The surface this binder covers combines an exposed strand, a hydrophobic patch on the neighboring helices, and both ends of the target chain. The target is a helix-turn-helix domain-containing protein from Bacillus, possibly a single domain of it.

Target sequence: MIDFQEFGFLIKETRKKRGLSQTSLGSISGFSASYISRIENGKVRPSIDAIEKLAKCLGVKVRIFFGN

Starting design, an 88-residue minibinder: SLSKKERRQLRRIEEEQAMESLKELEREGYLDDPDLGKVRRRLVRRAIKRVRKRVKAMGLPEEAFRIAKYKAENGDLRIALEPPDADQ

Modelled complex:
């Protein structure tokens, strides 16, 4: 249903655009660098709270919608 | 057809109800379950009922409900990241 590999890619690209390492994003968000790496590579399905928190730390908005 | 204002209102309703659907899946433990057939149909039915109520409450035309209903019945739950509202 939700493509978490696509989400992981979007998080990774946004983090890189902001000049943040996985470790730096971890310090800001409170997640480990390892957890962020697994999210970015589609290895773990983050909770909705984790999705919203990462987006907030990166200064982007999360949209959820039905669509193709 | 819908005005610009009506399309913005509909988008807000659609996204609020889709988020509610995603939260229902998480609460019920279905985010990790690849076989969602019956669960999907139930979830979509509930979402459509919520959309109908919100569309009527906001005074939106019936066309708005039909658009949202079609998307919920034929689309997948999707997630996107958008920049802050500084861009158009």
């Amino acid at each position: 249903m939700i493509d978490f590999q696509e989400f992981g890619f979007l998080i990774k690209e946004t983090r890189k655009k902001r000049g943040l390492s996985q470790t730096s994003l971890g310090s800001i968000s409170g997640f480990s660098a390892s957890y962020i790496s697994r999210i970015e590579n589609g290895k773990v399905r983050p909770s909705i709270d984790a999705i919203e928190k990462l987006a907030k730390c990166l200064g982007v908005k999360v949209r959820i919608f039905f669509g193709n | 057809s819908l005005s610009k204002k009506e399309r913005r209102q509909l988008r807000r309703i659609e996204e609020e109800q889709a988020m509610e659907s995603l939260k229902e899946l998480e609460r019920e433990g279905y985010l990790d379950d690849p076989d969602l057939g019956k669960v999907r149909r139930r979830l979509v039915r509930r979402a459509i009922k919520r959309v109908r109520k919100r569309v009527k409450a906001m005074g939106l035309p019936e066309e708005a409900f039909r658009i949202a209903k079609y998307k919920a019945e034929n689309g997948d739950l999707r997630i996107a990241l958008e920049p802050p509202d500084a861009d158009q």

The binder pairs its own strand with the target strand running from Lys61 to Phe66, and lays its first helix across target Ile48, Arg63 and Ile64. All structures and binding effects here are model predictions, and experiments might show otherwise. Each variant is compared with the parent, the best design up to that point.

Q: Does Glu82Val tend to improve or spoil binding to the target?

A: It is predicted to spoil it badly. In the parent, Glu82 on the binder's strand makes a backbone hydrogen bond to target Lys61 and a salt bridge to Arg63. Valine cannot form that bridge, which may matter in this parent, but the variant has no reliable bound structure to confirm the cause. The parent stays.

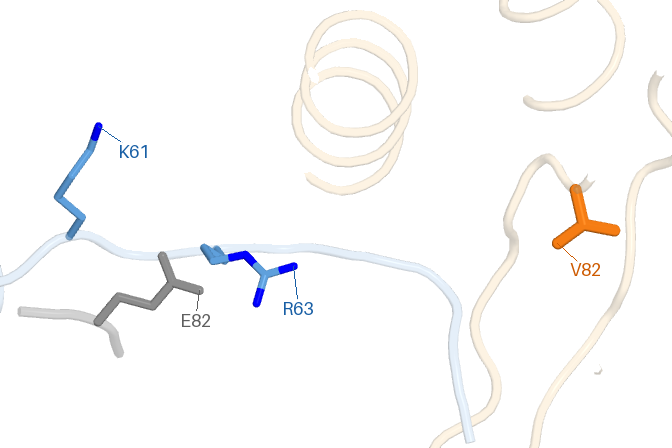
Glu82Val, laid onto the parent's pose near target Lys61 and Arg63, with the old side chain gray, the new one orange and target residues blue. Here and below, any dashes link polar atoms that lie close in one sampled model; the text follows the consensus of the predictions, so the two can differ.

Q: Is binding diminished in the Ala18Val variant?

A: No; predicted binding is greatly enhanced. Ala18, in the binder's first helix, lies against target Ile64, Phe65 and Phe66. Valine touches only Ile64 and Phe66, but its branched side chain probably fills this hydrophobic space better. Binder Met19 and Lys23 now reach target Glu52, although some contacts with target Met1 and Arg45 are lost. This variant becomes the parent.

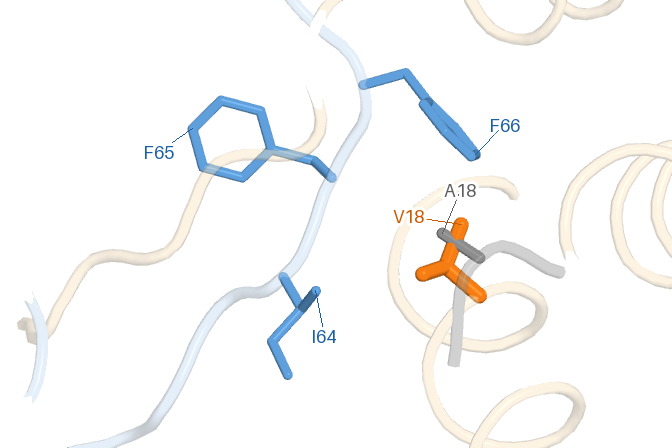
Ala18Val beside target Ile64, Phe65 and Phe66.

Q: Is binding increased, decreased or unchanged by Leu81Trp?

A: Decreased, as modelled. Leu81 on the binder's strand nestles among target Leu10, Ile11, Val60 and Val62. Tryptophan keeps these neighbors, adds Phe7 and Ala55, and hydrogen bonds to Thr14. The contacts do not explain the decline, though the large ring may fit less comfortably. Leucine stays.

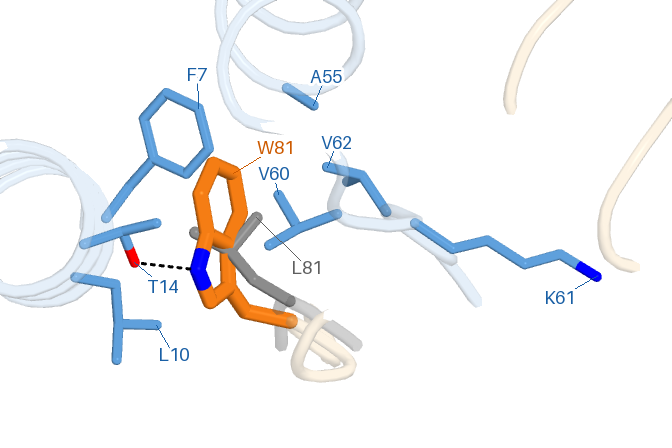
Leu81Trp among target Phe7, Leu10, Thr14, Ala55, Val60 and Val62.

Q: Does Glu26Leu + Lys71Glu + Leu77Phe tend to improve or spoil binding?

A: It is predicted to spoil it severely, leaving no dependable complex. In the parent, first-helix Glu26 hydrogen bonds to the backbone of target Ile48, third-helix Lys71 grazes target Phe66, and strand residue Leu77 sits among target Met1, Ile2, Ile64 and Phe66. A lost hydrogen bond or crowding by phenylalanine could be responsible, but the effects cannot be separated. None of the changes is kept.

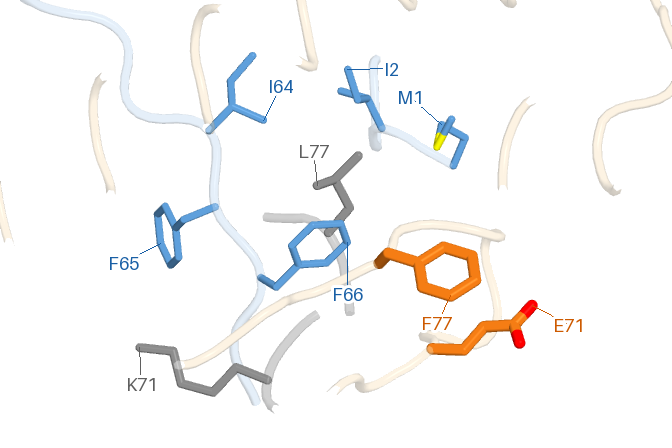
Lys71Glu + Leu77Phe, laid onto the parent's pose near target Met1, Ile2, Ile64 and Phe66.

Q: Is binding diminished in the Asp76Pro variant?

A: No; it is computed to be enhanced. In the loop before the binder's strand, Asp76 makes a backbone hydrogen bond with target Gly67. Proline preserves the bond and also rests against Gly67, while binder Leu77 gains contact with target Phe65. The rigid ring may hold the loop in a suitable shape. Pro76 is carried forward.

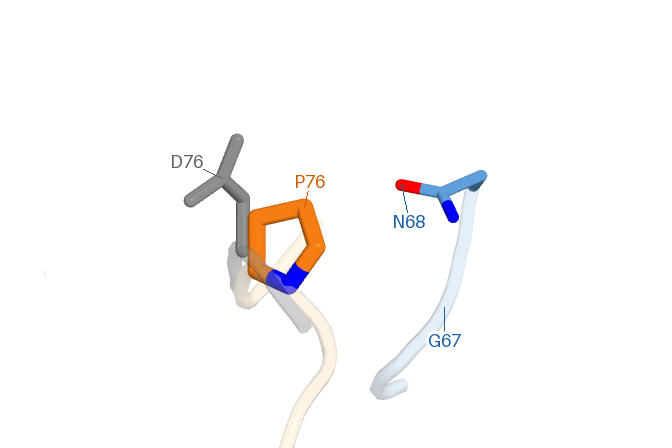
Asp76Pro next to target Gly67 and Asn68.

Q: With Val18 and Pro76 in place, is binding increased, decreased or unchanged by Glu82Val?

A: About unchanged, in the prediction. Valine gives up the salt bridge to target Arg63, keeps the backbone bond to Lys61, and lies against both residues. The change that was so costly in the starting design is now tolerated, perhaps because the rest of the interface is more secure. The parent keeps Glu82.

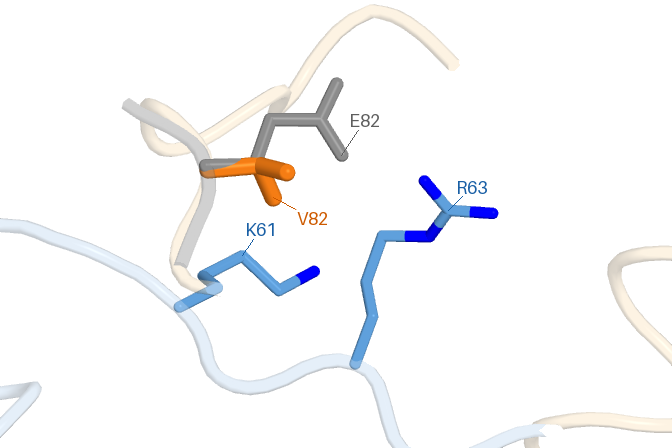
Glu82Val alongside target Lys61 and Arg63.

Q: Could you tell me whether Glu15Lys tends to improve or spoil binding?

A: It is expected to spoil it greatly, and no convincing bound arrangement emerges. Glu15 in the binder's first helix lies against target Arg63 and forms a salt bridge with it. Lysine presumably turns attraction into repulsion, in a region that also holds the binder's positive Arg11. The change is dropped.

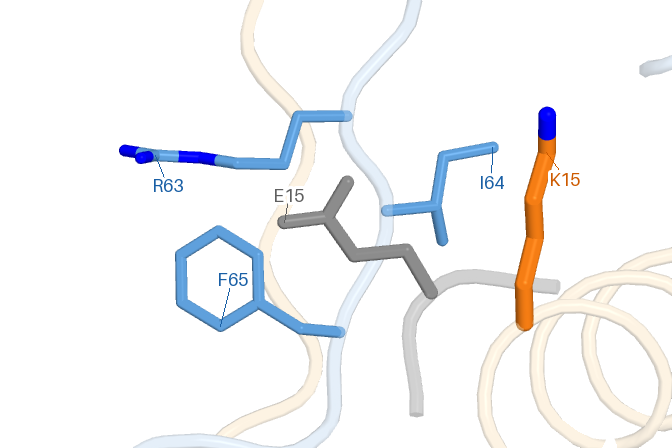
Glu15Lys near target Arg63, Ile64 and Phe65.

Q: Is binding diminished in the Ala72Met + Ala80Ile + Leu81Trp variant?

A: Yes, predicted binding is sharply diminished. Ala72 in the binder's third helix rests on target Phe66, which methionine only brushes. On the strand, Ile80 adds contact with target Phe65, but Trp81 trades target Leu10, Ile11 and Val60 for Glu6, Phe7 and Ile51. Binder Val18 also loses target Phe66. Tryptophan was unfavorable alone and plausibly contributes, though its share is unknown. The parent stays.

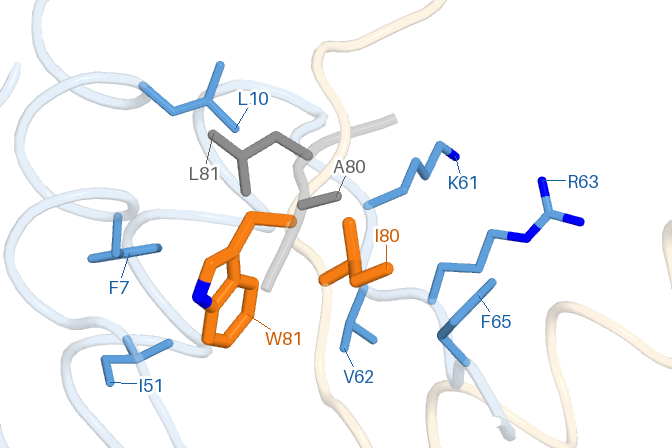
Ala80Ile + Leu81Trp with target Phe7, Leu10, Ile51, Val62 and Phe65.

Q: How would you classify the effect of Ile79Gln on binding: increased, decreased or unchanged?

A: Greatly decreased, by computation, with no trustworthy placement of the binder. Ile79 points from the binder's strand into a hydrophobic cluster of target Ile2, Phe7, Val62 and Ile64. Glutamine would probably bury a polar amide without good partners, and it favors strands less than isoleucine does. It is not kept.

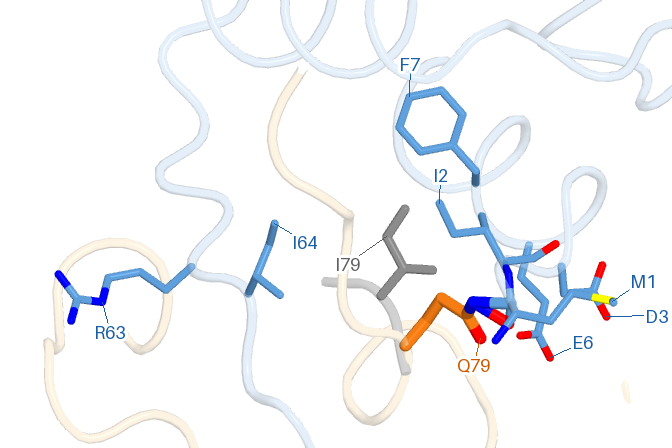
Ile79Gln near target Ile2, Glu6, Phe7 and Ile64.

Q: Does Gly75Pro tend to improve or spoil binding?

A: It spoils predicted binding badly, and the complex becomes uncertain. Gly75 in the binder's loop only skims target Phe66 and Gly67, so lost contacts explain little. Proline restricts the backbone and, directly before Pro76, may force a shape that misaligns the strand. Glycine stays.

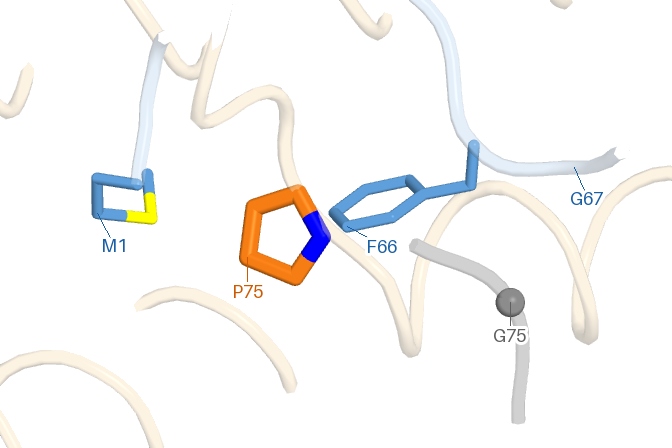
Gly75Pro, laid onto the parent's pose near target Met1, Phe66 and Gly67.

Q: Is binding diminished in the Arg40Met + Lys71Gly + Leu81Ala variant?

A: Yes, heavily diminished in the model. Second-helix Arg40 grazes target Met1 and Phe66, whereas methionine settles against Ile2. Gly71 loses a faint contact with target Phe66 and may loosen the binder's third helix. Ala81 touches target Phe7, Leu10 and Val60 but no longer reaches Ile11 or Val62. An underfilled pocket is one possible cause, though no change is isolated. All are discarded.

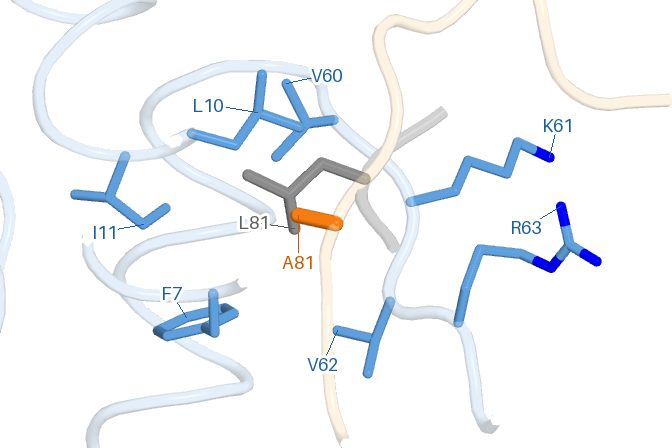
Leu81Ala among target Phe7, Leu10, Ile11, Val60 and Val62.

Q: Is binding increased, decreased or unchanged by Leu43Phe + Ala80Asp + Glu82Asp?

A: Much decreased, according to the prediction. In the binder's second helix, Phe43 keeps leucine's contact with target Phe66 but loses Met1. Both aspartates retain the strand's backbone bonds, with Asp80 touching target Phe65 and Asp82 still bridging to target Arg63. However, binder Glu15 loses its own bridge to Arg63, and binder Met19 leaves target Ile64. The changes may together unseat the first helix, and none is kept.

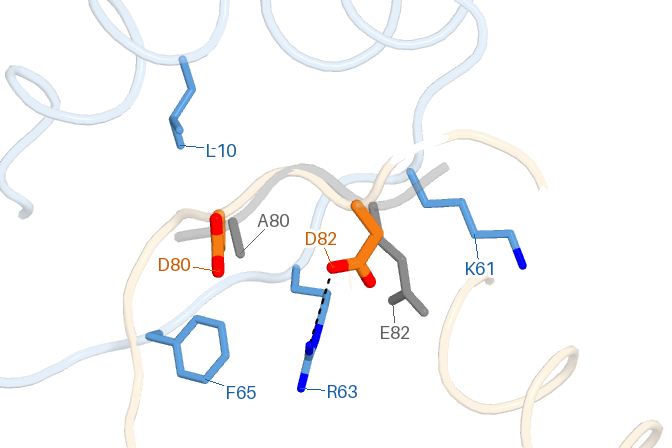
Ala80Asp + Glu82Asp near target Lys61, Arg63 and Phe65.

Q: Does Ile79Val tend to improve or spoil binding?

A: It seems to do neither, as modelled. The shorter side chain keeps target Phe7 and picks up Glu6, while losing Ile2, Val62 and Ile64. Set beside the glutamine result, this suggests that a branched hydrophobic side chain matters more here than exact size. The parent retains Ile79.

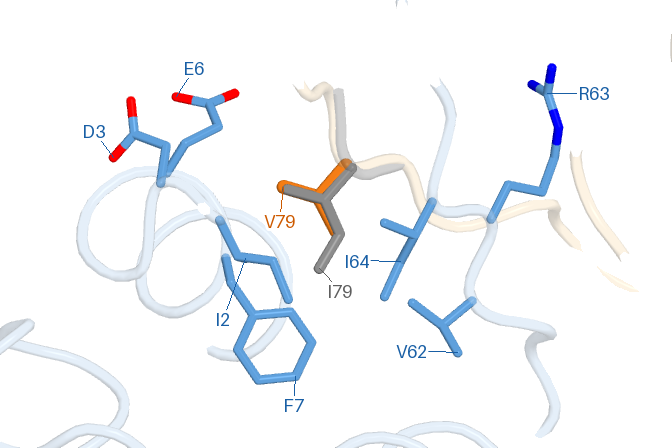
Ile79Val with target Ile2, Glu6, Phe7, Val62 and Ile64.

Q: Is binding diminished in the Glu26Lys variant?

A: Yes, it is predicted to fall steeply, with no reliable complex. Binder Glu26 sits near target Asp49, so a positive charge might look attractive. Yet the glutamate also lies against target Ser47 and Ile48 and accepts a hydrogen bond from the Ile48 backbone. Neither lysine nor the leucine tried earlier can do that, and the bond probably outweighs the nearby repulsion. Glu26 stays.

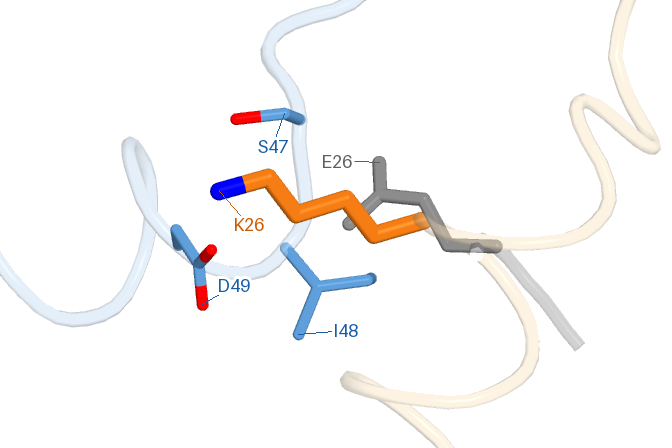
Glu26Lys, laid onto the parent's pose near target Ser47, Ile48 and Asp49.

Q: Would you class binding after Arg78Asp as increased, decreased or unchanged?

A: Strongly decreased in the prediction, which cannot place the binder with confidence. Arg78 on the binder's strand pairs its backbone with target Phe65 and also lies against that residue. Aspartate is short and poorly suited to strands, so it may undermine both packing and pairing. The parent stays.

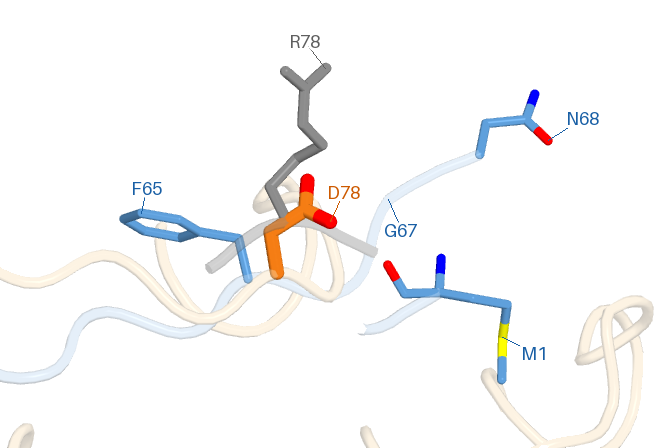
Arg78Asp near target Phe65, Gly67 and Asn68.

Q: Does Met19Val + Ala72Trp + Ala80Glu tend to improve or spoil binding?

A: It tends to spoil computed binding. In the first helix, Val19 keeps methionine's contact with target Ile64 but loses Glu52. Trp72 touches target Phe66 as alanine does, and Glu80 adds a salt bridge to target Arg63 and contact with Phe65. Elsewhere, binder Leu31 leaves target Ile48. These mixed shifts point to no single cause, and the variant is set aside.

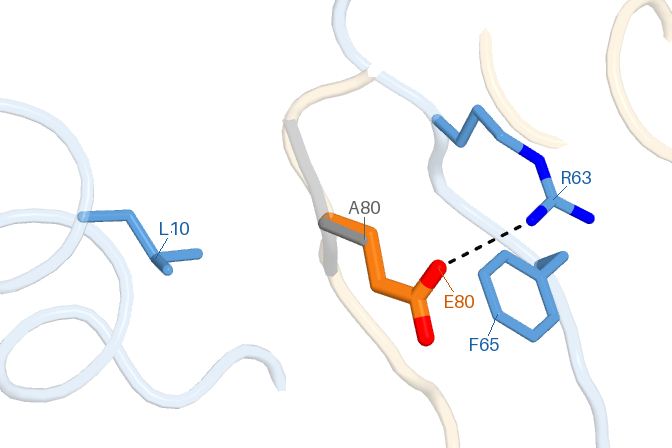
Ala80Glu beside target Leu10, Arg63 and Phe65.

Q: Is binding diminished in the Glu15Asp + Gly75Ala + Glu82Val variant?

A: No; predicted binding is enhanced. Asp15 packs less against target Arg63 than glutamate does but preserves the salt bridge. Ala75 rests on target Phe66 and Gly67, which glycine only skims. Val82 again gives up its bridge and lies against target Lys61 and Arg63. Binder Arg11, Pro76 and Pro84 gain contact with target Arg63, Asn68 and Lys61, respectively. Glu82Val alone is neutral in this parent, so the gain presumably involves one or both of the other changes. The whole set is kept.

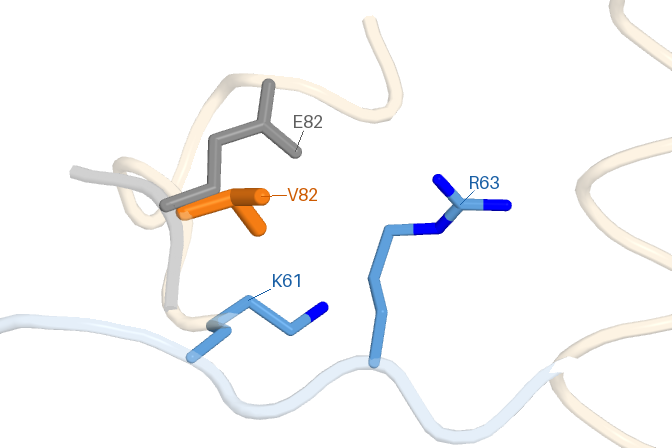
Glu82Val with target Lys61 and Arg63.

The best design overall carries Glu15Asp + Ala18Val + Gly75Ala + Asp76Pro + Glu82Val. It is predicted to bind far better than the starting design, with a confidently modelled interface.

Final sequence: SLSKKERRQLRRIEDEQVMESLKELEREGYLDDPDLGKVRRRLVRRAIKRVRKRVKAMGLPEEAFRIAKYKAENAPLRIALVPPDADQ

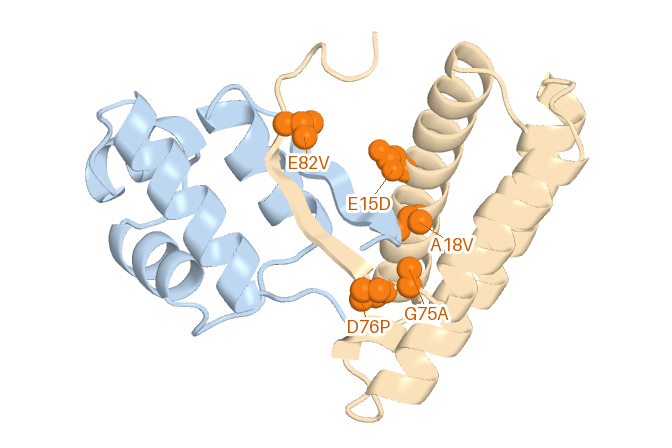
The whole final complex, with the target pale blue, the binder pale orange and side chains that differ from the start as orange spheres.

For this target, the predictions favor a binder whose residues 76 to 82 pair backbone to backbone with target Lys61 to Gly67. Along that stretch, they favor isoleucine or valine at 79 and leucine at 81 facing the hydrophobic patch, and Arg78 against target Phe65. Position 82 accepts glutamate or valine once Val18 and Pro76 are present. The loop suits proline at 76 and glycine or alanine at 75.

In the binder's first helix, the predictions favor valine at 18 against target Ile64 and Phe66, an acidic residue at 15 for target Arg63, and glutamate at 26 for the backbone of target Ile48. They disfavor lysine at binder positions 15 or 26, proline at 75, aspartate at 78, glutamine at 79, and tryptophan at 81, even when that larger ring touches more of the target.